# Substitutions in an antibody Fv against RelE

The target is the addiction module toxin RelE from Frankiaceae.

Target sequence: MIVDWTGEFDRWLTRAEDQGGRLLAVVVALLQALAELPARPTEESATFKRVRQARRHELWRVAHPFEPDVAVRIICWFPEDDRVVLALIGFDKKPIGDVFYASASARGEALVDAWLRRQEGGAQ

Starting Fv, numbered sequentially along each chain: VH: QVQLVQSGAEVKKPGASVKVSCKAFGYNVTFRAIHWVRQAPGQGLEWVGWIRYRTGTTNYAQKFQGRVTMTRDTSISTAYMELSRLRSDDTAVYYCARRAYFPFGLDIWGQGTMVTVSS VL: DIQMTQSPSSVSASVGDRVTIACRASESISNLLNWYQQRPGKAPQLLIYAASSLQSGVPSRFSGSGSGTDFTLTINSLQPEDFATYYCQQHFSPPWTFGGGTKLEIK

Structure prediction before any mutation:
């Protein structure tokens, strides 16, 4: 799949690149997992899980399946163009319960709404 | 068409400075970095440094610290590399290159700018 | 600084051959390794990212492998347009260092 991302994700990614080392390697591995997807997921796995708190858009969370100490997560969304995945939010701290994911999904859905408005600008 | 277009070849004397420009076309530069890489005649690639458009922050290879200055003007999508106190071993083709959206490789390169330092 | 050592420095091969180029990092760089192709008189082009992933538009005869310190680039069924110099590059930590290059010559 083609991996695209938001300005908010780019700022987070920039911090990971500045730090370099293992954090950057993990982030690249997660983005590579997105790029290697043949199509949007239809079922959950250790790597890809549905964000249940997201009510308006189908958000997914990508995680490192074999590095148990790695807390890095990327929230993503699949536009109707089946060739593209949009990285919305990255975080590198262990999520704390339903309150965290409620906030992350609200922010993620706002980012999807902004992206969709740009696609609708001037065309039907 | 995504491309990087660099300024023309330069001939300089030892002790002078050179400023190479790199204008971007066909993409939004704001969330990208420009890397500078040089290649002496018949030699390999040598990383000089990078600059981020959004912040203007830079990272220079130790070898060039104190002699290189990278700047950008986001309003005209142009990055610059200035190298001072030139010496003959600075003779090289200087490339600008864009950091890929993903996967952090240098996916778009300028055509190169030959800088010749001779007495 | 992380040094990148390529071998061989040059290789001569025929069209249709399989060629393997090695790259070794002086310390572990995980999979943060790119491969570039540079044709004579041209700017480099990205071939492989994250050690093993093909850049868009790169023919499937190119492949990359390795992690940690030891990496390889393989060209299956060599074509005339593959005459070039190949560079590995790490981006695990600054400075972003390149290997010394491998010049591929067609017999």
């Amino acid at each position: 799949m083609i991996v695209d991302w938001t300005g908010e994700f780019d700022r987070w990614l920039t911090r990971a690149e500045d730090q370099g080392g293992r954090l950057l390697a993990v982030v690249v591995a997660l983005l590579q997992a997105l790029a290697e997807l043949p199509a949007r997921p239809t079922e959950e796995s250790a790597t890809f899980k549905r964000v249940r708190q997201a009510r308006r858009h189908e958000l997914w969370r990508v995680a490192h399946p074999f590095e148990p100490d790695v807390a890095v997560r990327i929230i993503c969304w699949f536009p109707e163009d089946d060739r593209v995945v949009l990285a919305l939010i990255g975080f590198d701290k262990k999520p704390i319960g339903d309150v965290f994911y409620a906030s992350a999904s609200a922010r993620g859905e706002a980012l999807v709404d902004a992206w969709l408005r740009r696609q609708e600008g001037g065309a039907q | 068409q995504v491309q990087l277009v660099q300024s023309g070849a330069e001939v300089k004397k030892p002790g002078a400075s050179v400023k190479v420009s790199c204008k971007a076309f066909g993409y939004n530069v704001t969330f990208r970095a420009i890397h500078w890489v040089r290649q002496a005649p018949g030699q390999g690639l040598e990383w000089v440094g990078w600059i981020r458009y959004r912040t203007g922050t830079t990272n220079y290879a130790q070898k060039f610290q104190g002699r290189v200055t990278m700047t950008r003007d986001t309003s005209i999508s142009t990055a610059y590399m200035e190298l001072s106190r030139l010496r003959s071993d600075d003779t090289a083709v200087y490339y600008c290159a864009r950091r890929a959206y993903f996967p952090f490789g240098l996916d778009i390169w300028g055509q190169g700018t030959m800088v010749t330092v001779s007495s | 600084d992380i040094q990148m050592t390529q071998s061989p420095s040059s290789v001569s091969a025929s069209v249709g051959d399989r060629v393997t180029i090695a790259c070794r990092a002086s310390e572990s760089i995980s999979n943060l390794l790119n491969w570039y192709q540079q044709r004579p008189g041209k700017a480099p082009q990205l071939l492989i990212y994250a050690a093993s992933s093909l850049q868009s538009g790169v023919p499937s005869r190119f492949s990359g492998s390795g992690s940690g310190t030891d990496f390889t680039l393989t060209i299956n069924s060599l074509q005339p347009e593959d005459f070039a110099t190949y560079y590995c590059q790490q981006h695990f930590s600054p400075p972003w260092t390149f290997g010394g290059g491998t010049k591929l010559e067609i017999k």

All structures and effects of sequence changes here are computed predictions, not measurements.

## Round 1: VH R99G

VH R99, in CDR-H3, forms salt bridges with target D10 and E17. For VH R99G, the model expects binding to hold, and the starting design remains the current lead. Glycine makes no stable contact, but VL H91 gains a hydrogen bond to target E17, which may offset the loss.

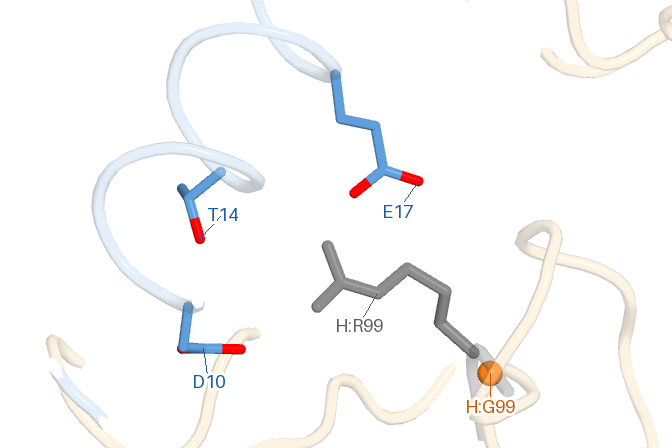
VH R99G beside target D10, T14 and E17, with the old side chain gray, the new residue orange and target residues blue. Here and below, any dashes link polar atoms that lie close in one sampled model; the discussion ignores those that don't recur across predictions.

## Round 2: VL N31D + L32D

In CDR-L1, VL N31 hydrogen-bonds to target Q32, while VL L32 rests against target L24, A25 and V28. Predicted affinity following VL N31D + L32D decreases sharply relative to the current lead. The model cannot place this variant reliably. Two carboxylates beside a hydrophobic patch are probably costly to bury.

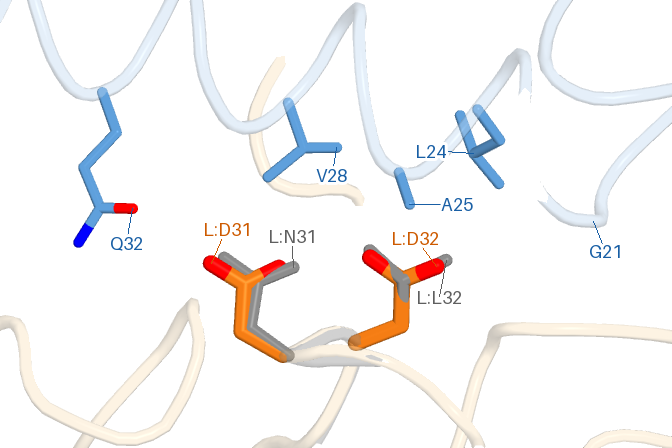
VL N31D + L32D overlaid on the earlier pose, near target L24, A25, V28 and Q32.

## Round 3: VH R99Y + VH F104L + VL N31D

VH R99 pairs with target D10 and E17, VH F104 covers target L13, E17, L24, V28 and L31, and VL N31 bonds to target Q32. Put simply, the three substitutions are predicted to make the binder stick far less tightly. No dependable pose emerges. Shrinking the central phenylalanine could contribute, as could the aspartate shared with round 2.

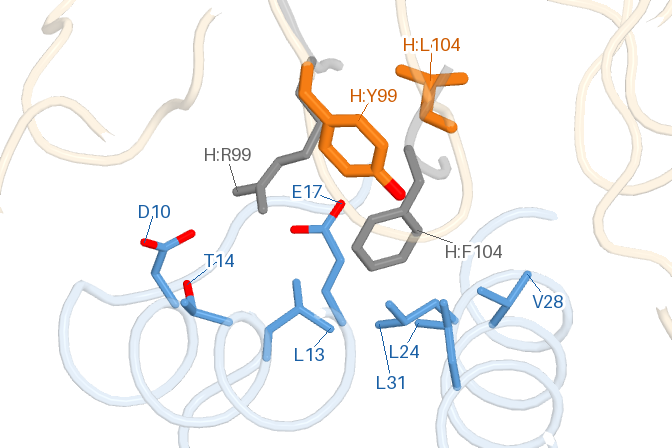
VH R99Y + F104L overlaid on the earlier pose, near target D10, L13, E17, V28 and L31.

## Round 4: VH Y101L + VL S30F + VL S53Q

VH Y101 lies against target W5, VL S30 grazes target A25, and VL S53 hydrogen-bonds to target Q32. After these substitutions, computed affinity holds, and none is kept. Leucine still meets target W5 and phenylalanine covers target R22 and A25, but glutamine loses the hydrogen bond. Gains and losses may cancel.

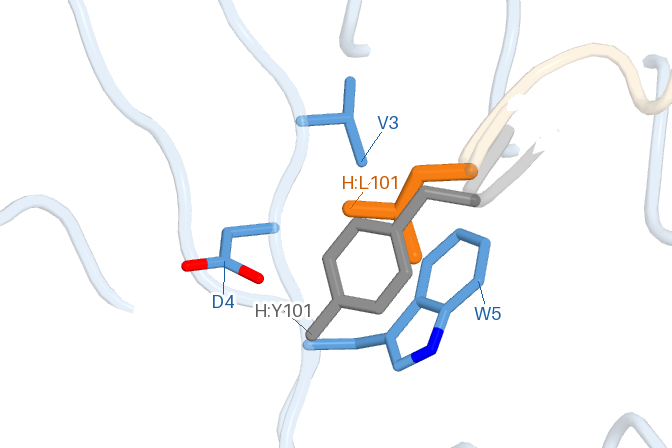
VH Y101L beside target V3, D4 and W5.

## Round 5: VH F102I

VH F102, in CDR-H3, contacts target W5, L31, Q32 and A35. Taken on its own, VH F102I appears to favor binding in the model, and the variant becomes the current lead. Isoleucine settles against target V3 on a strand and L31 on a helix, while VH F31 gains contact with target T6. A smaller side chain may fit between strand and helix more comfortably than the ring.

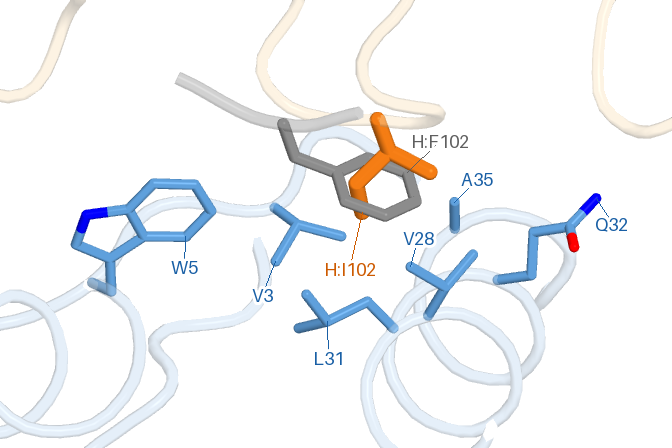
VH F102I among target V3, W5, L31, Q32 and A35.

## Round 6: VL S30D + S52T + P94V

VL S30 brushes target A25, VL S52 has no stable contact, and VL P94 skims target E17, D18 and G20. For this combination, the model expects binding to fall. The aspartate forms a salt bridge with target R22, but VL F92 stops packing against that arginine. Threonine only grazes target Q32, and valine loses proline's light contacts. Replacing the proline may also loosen CDR-L3.

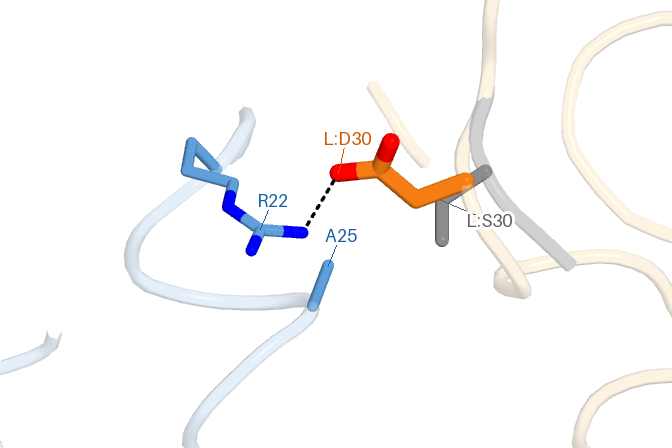
VL S30D beside target R22 and A25.

## Round 7: VH Y101H + VL S53K

VH Y101 rests on target W5, and VL S53, in CDR-L2, now only brushes target Q32. With the current lead as reference, predicted affinity following this pair increases, and both substitutions carry forward. Histidine keeps the contact with target W5, while lysine lies along target Q32 and forms a salt bridge with E36. That charge pair is a plausible cause, though neither substitution is tested alone.

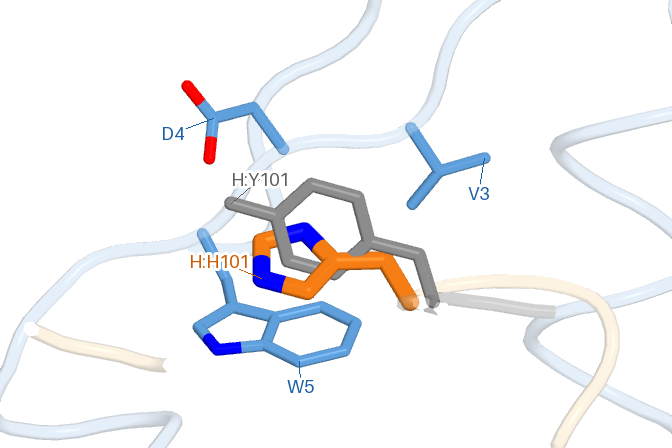
VH Y101H beside target V3, D4 and W5.

## Round 8: VL F92P + S93T

VL F92 sits against target G21, their backbones sharing a hydrogen bond, and VL S93 skims target Q19 to G21. Put simply, VL F92P + S93T makes the modelled binder stick much less tightly. Both new residues make only glancing contact, and VH F104 loses its packing against target L31. Proline has no backbone NH and restricts loop shape, which likely explains why the hydrogen bond disappears.

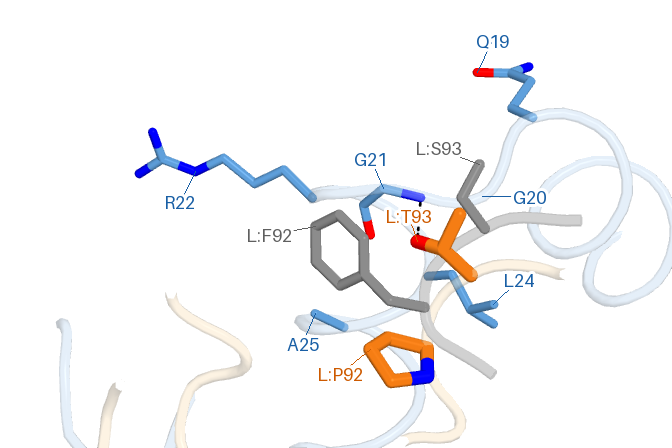
VL F92P + S93T near target G20, G21, R22, L24 and A25.

## Round 9: VH R54M + VL S30N + VL L32Y

VH R54 pairs with target D10 and lies against R11. VL S30 grazes target A25, and VL L32 contacts target L24 and A25. As a result of the three substitutions, predicted affinity decreases greatly. The pose is too uncertain to read contacts from. Tyrosine may be too bulky for the leucine's place against the helix, but the other changes could also matter.

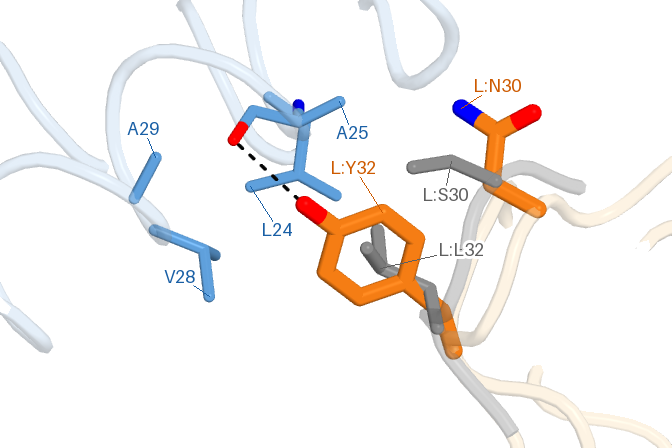
VL S30N + L32Y near target L24, A25, V28 and A29.

## Round 10: VH F31L + VH I102M + VL S30I

VH F31, in CDR-H1, spans target W5, T6, G7 and D10. VH I102 meets target V3 and L31, and VL S30 brushes target A25. Taken as a set, the substitutions appear to disfavor modelled binding. Methionine keeps its predecessor's partners and adds target Q32, while VL I30 stays peripheral. Leucine merely grazes target D4 and W5, so losing the broad aromatic face is a likely cost.

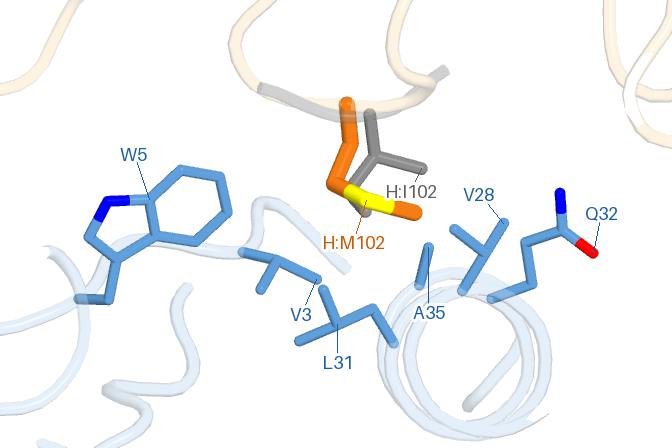
VH I102M among target V3, W5, L31 and Q32.

## Round 11: VH W50Y + VL Y49W + VL S93I

All three original residues make light contact: VH W50 with target E17 and D18, framework residue VL Y49 with target Q32, and VL S93 with target Q19 to G21. For this trio, the model expects binding to fall. Yet tyrosine hydrogen-bonds to target D18, tryptophan presses on target Q32, and isoleucine covers target G20 and G21. These added contacts do not explain the decline.

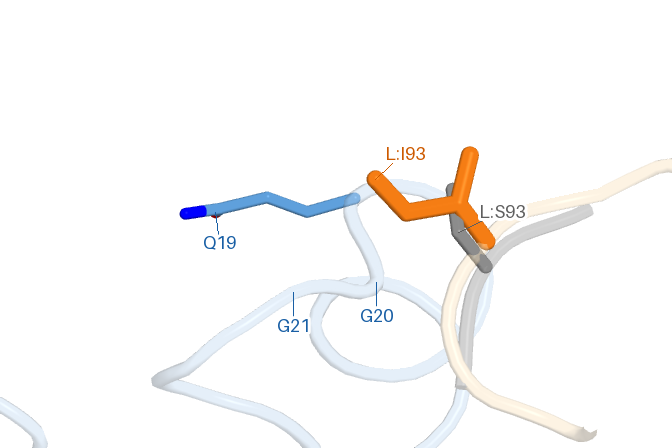
VL S93I beside target Q19, G20 and G21.

## Round 12: VH I102A

VH I102 nestles against target V3 and L31. Predicted affinity following VH I102A is maintained, and the current lead keeps isoleucine. Alanine scarcely reaches target V3, L31, Q32 and A35. This suggests that round 5 owes more to removing the ring than to isoleucine's own packing.

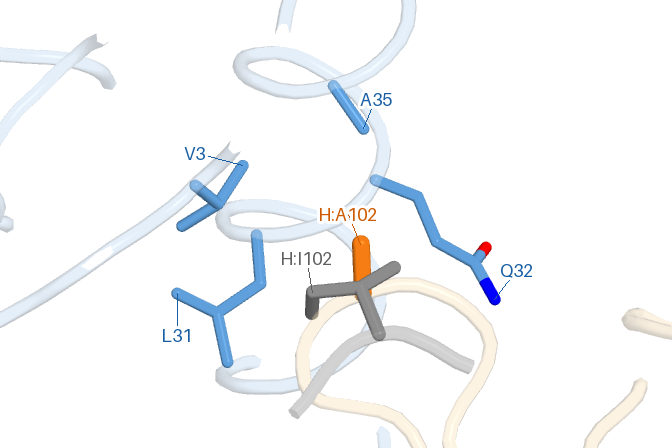
VH I102A among target V3, L31, Q32 and A35.

## Round 13: VH Y53F + VH H101K + VL N31F

VH H101 touches target W5, while VH Y53 and VL N31 have no stable contact in the current lead. Put simply, these substitutions are expected to make the binder stick more tightly, and all three carry forward.

Lysine retains the contact with target W5, adding a salt bridge to D4 and a hydrogen bond to the V3 backbone. Its long aliphatic stem and charged tip seem well matched to this strand. VL F31 covers target A25, V28 and A29, extending the nonpolar contact along the helix, while VH F53 remains out of contact. Either new set of interactions could account for the gain.

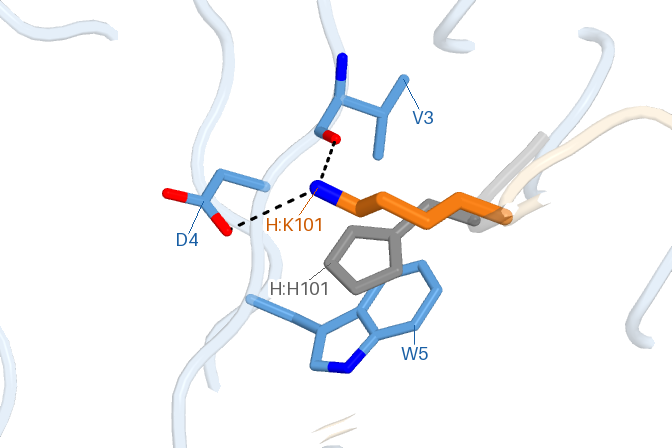
VH H101K beside target V3, D4 and W5.

## Round 14: VL F92K

VL F92 lies against target G21 and R22 and bonds to the G21 backbone. As a result of VL F92K, computed affinity decreases. The backbone bond survives, but packing against target R22 is lost, and VH I102 and F104 shed some helix contacts. The ring itself therefore seems to matter, and lysine may also be repelled by the arginine.

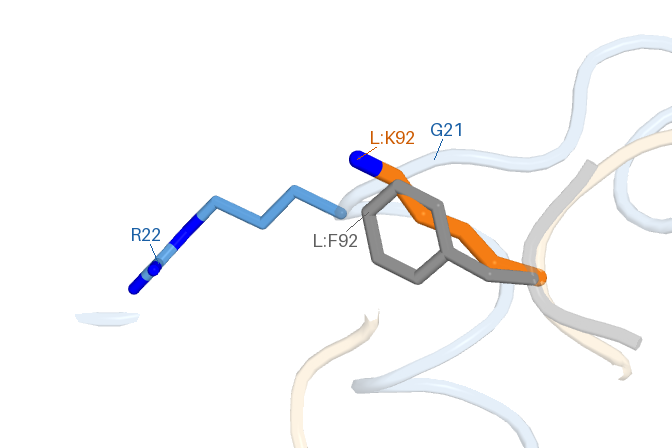
VL F92K beside target G21 and R22.

## Round 15: VH R54T

VH R54, in CDR-H2, forms a salt bridge with target D10 and sits close to target R11. Taken on its own, VH R54T appears binding-neutral in the prediction and is not adopted. Threonine makes no lasting contact. Removing an attraction and a like-charge repulsion together may leave little net change.

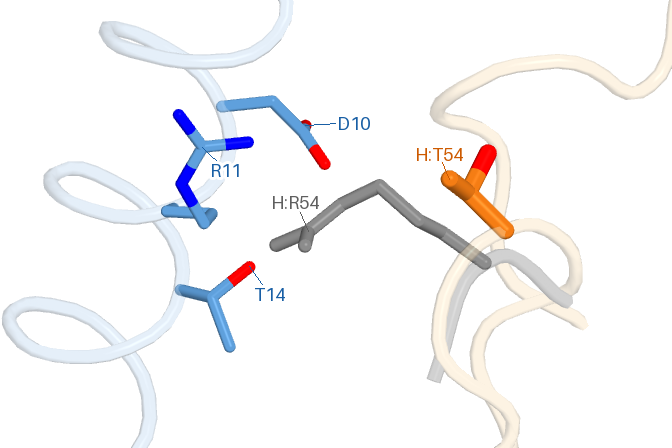
VH R54T near target D10, R11 and T14.

## Round 16: VH F31R

VH F31 covers target W5, T6, G7 and D10. For VH F31R, the model expects binding to hold, so phenylalanine stays. Arginine hydrogen-bonds to the backbone of target W5 and lies against D10. These contacts may compensate for the ring in a way that leucine in round 10 cannot.

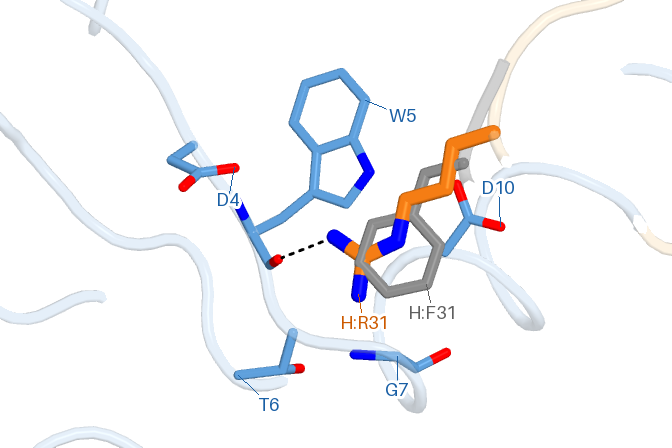
VH F31R beside target W5, T6, G7 and D10.

## The final design

The best design comes from round 13 and carries VH Y53F + Y101K + F102I and VL N31F + S53K. Its interface is confidently modelled, and its predicted binding is far better than that of the starting Fv.

Final sequence: VH: QVQLVQSGAEVKKPGASVKVSCKAFGYNVTFRAIHWVRQAPGQGLEWVGWIRFRTGTTNYAQKFQGRVTMTRDTSISTAYMELSRLRSDDTAVYYCARRAKIPFGLDIWGQGTMVTVSS VL: DIQMTQSPSSVSASVGDRVTIACRASESISFLLNWYQQRPGKAPQLLIYAASKLQSGVPSRFSGSGSGTDFTLTINSLQPEDFATYYCQQHFSPPWTFGGGTKLEIK

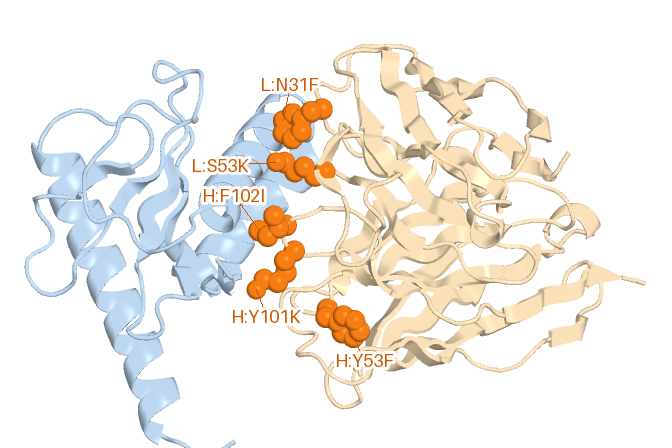
The final complex, with the target pale blue, the binder pale orange and side chains that differ from the start as orange spheres.

## What RelE wants from a binder

The predictions favor nonpolar coverage of the target helix from L24 to A35, supplied by VH F104, VL F31 and VL L32. At VH 102, isoleucine or alanine does better than phenylalanine. At VL 92, they favor phenylalanine, with its ring against target R22 and its backbone bonded to target G21.

Around this core, the favored design sets positive side chains against acidic ones: VH K101 with target D4, VL K53 with target E36, and VH R52 with target E17 and D18, although none is tested alone. VH R99 and R54 are individually replaceable, and VH 31 accepts phenylalanine or arginine.

The predictions argue against lysine at VL 92. Evidence from combined substitutions also cautions against proline there, aspartate at VL 31 or 32, tyrosine at VL 32, and leucine at VH 31 or 104. Extra contacts at the rim do not by themselves ensure better predicted binding.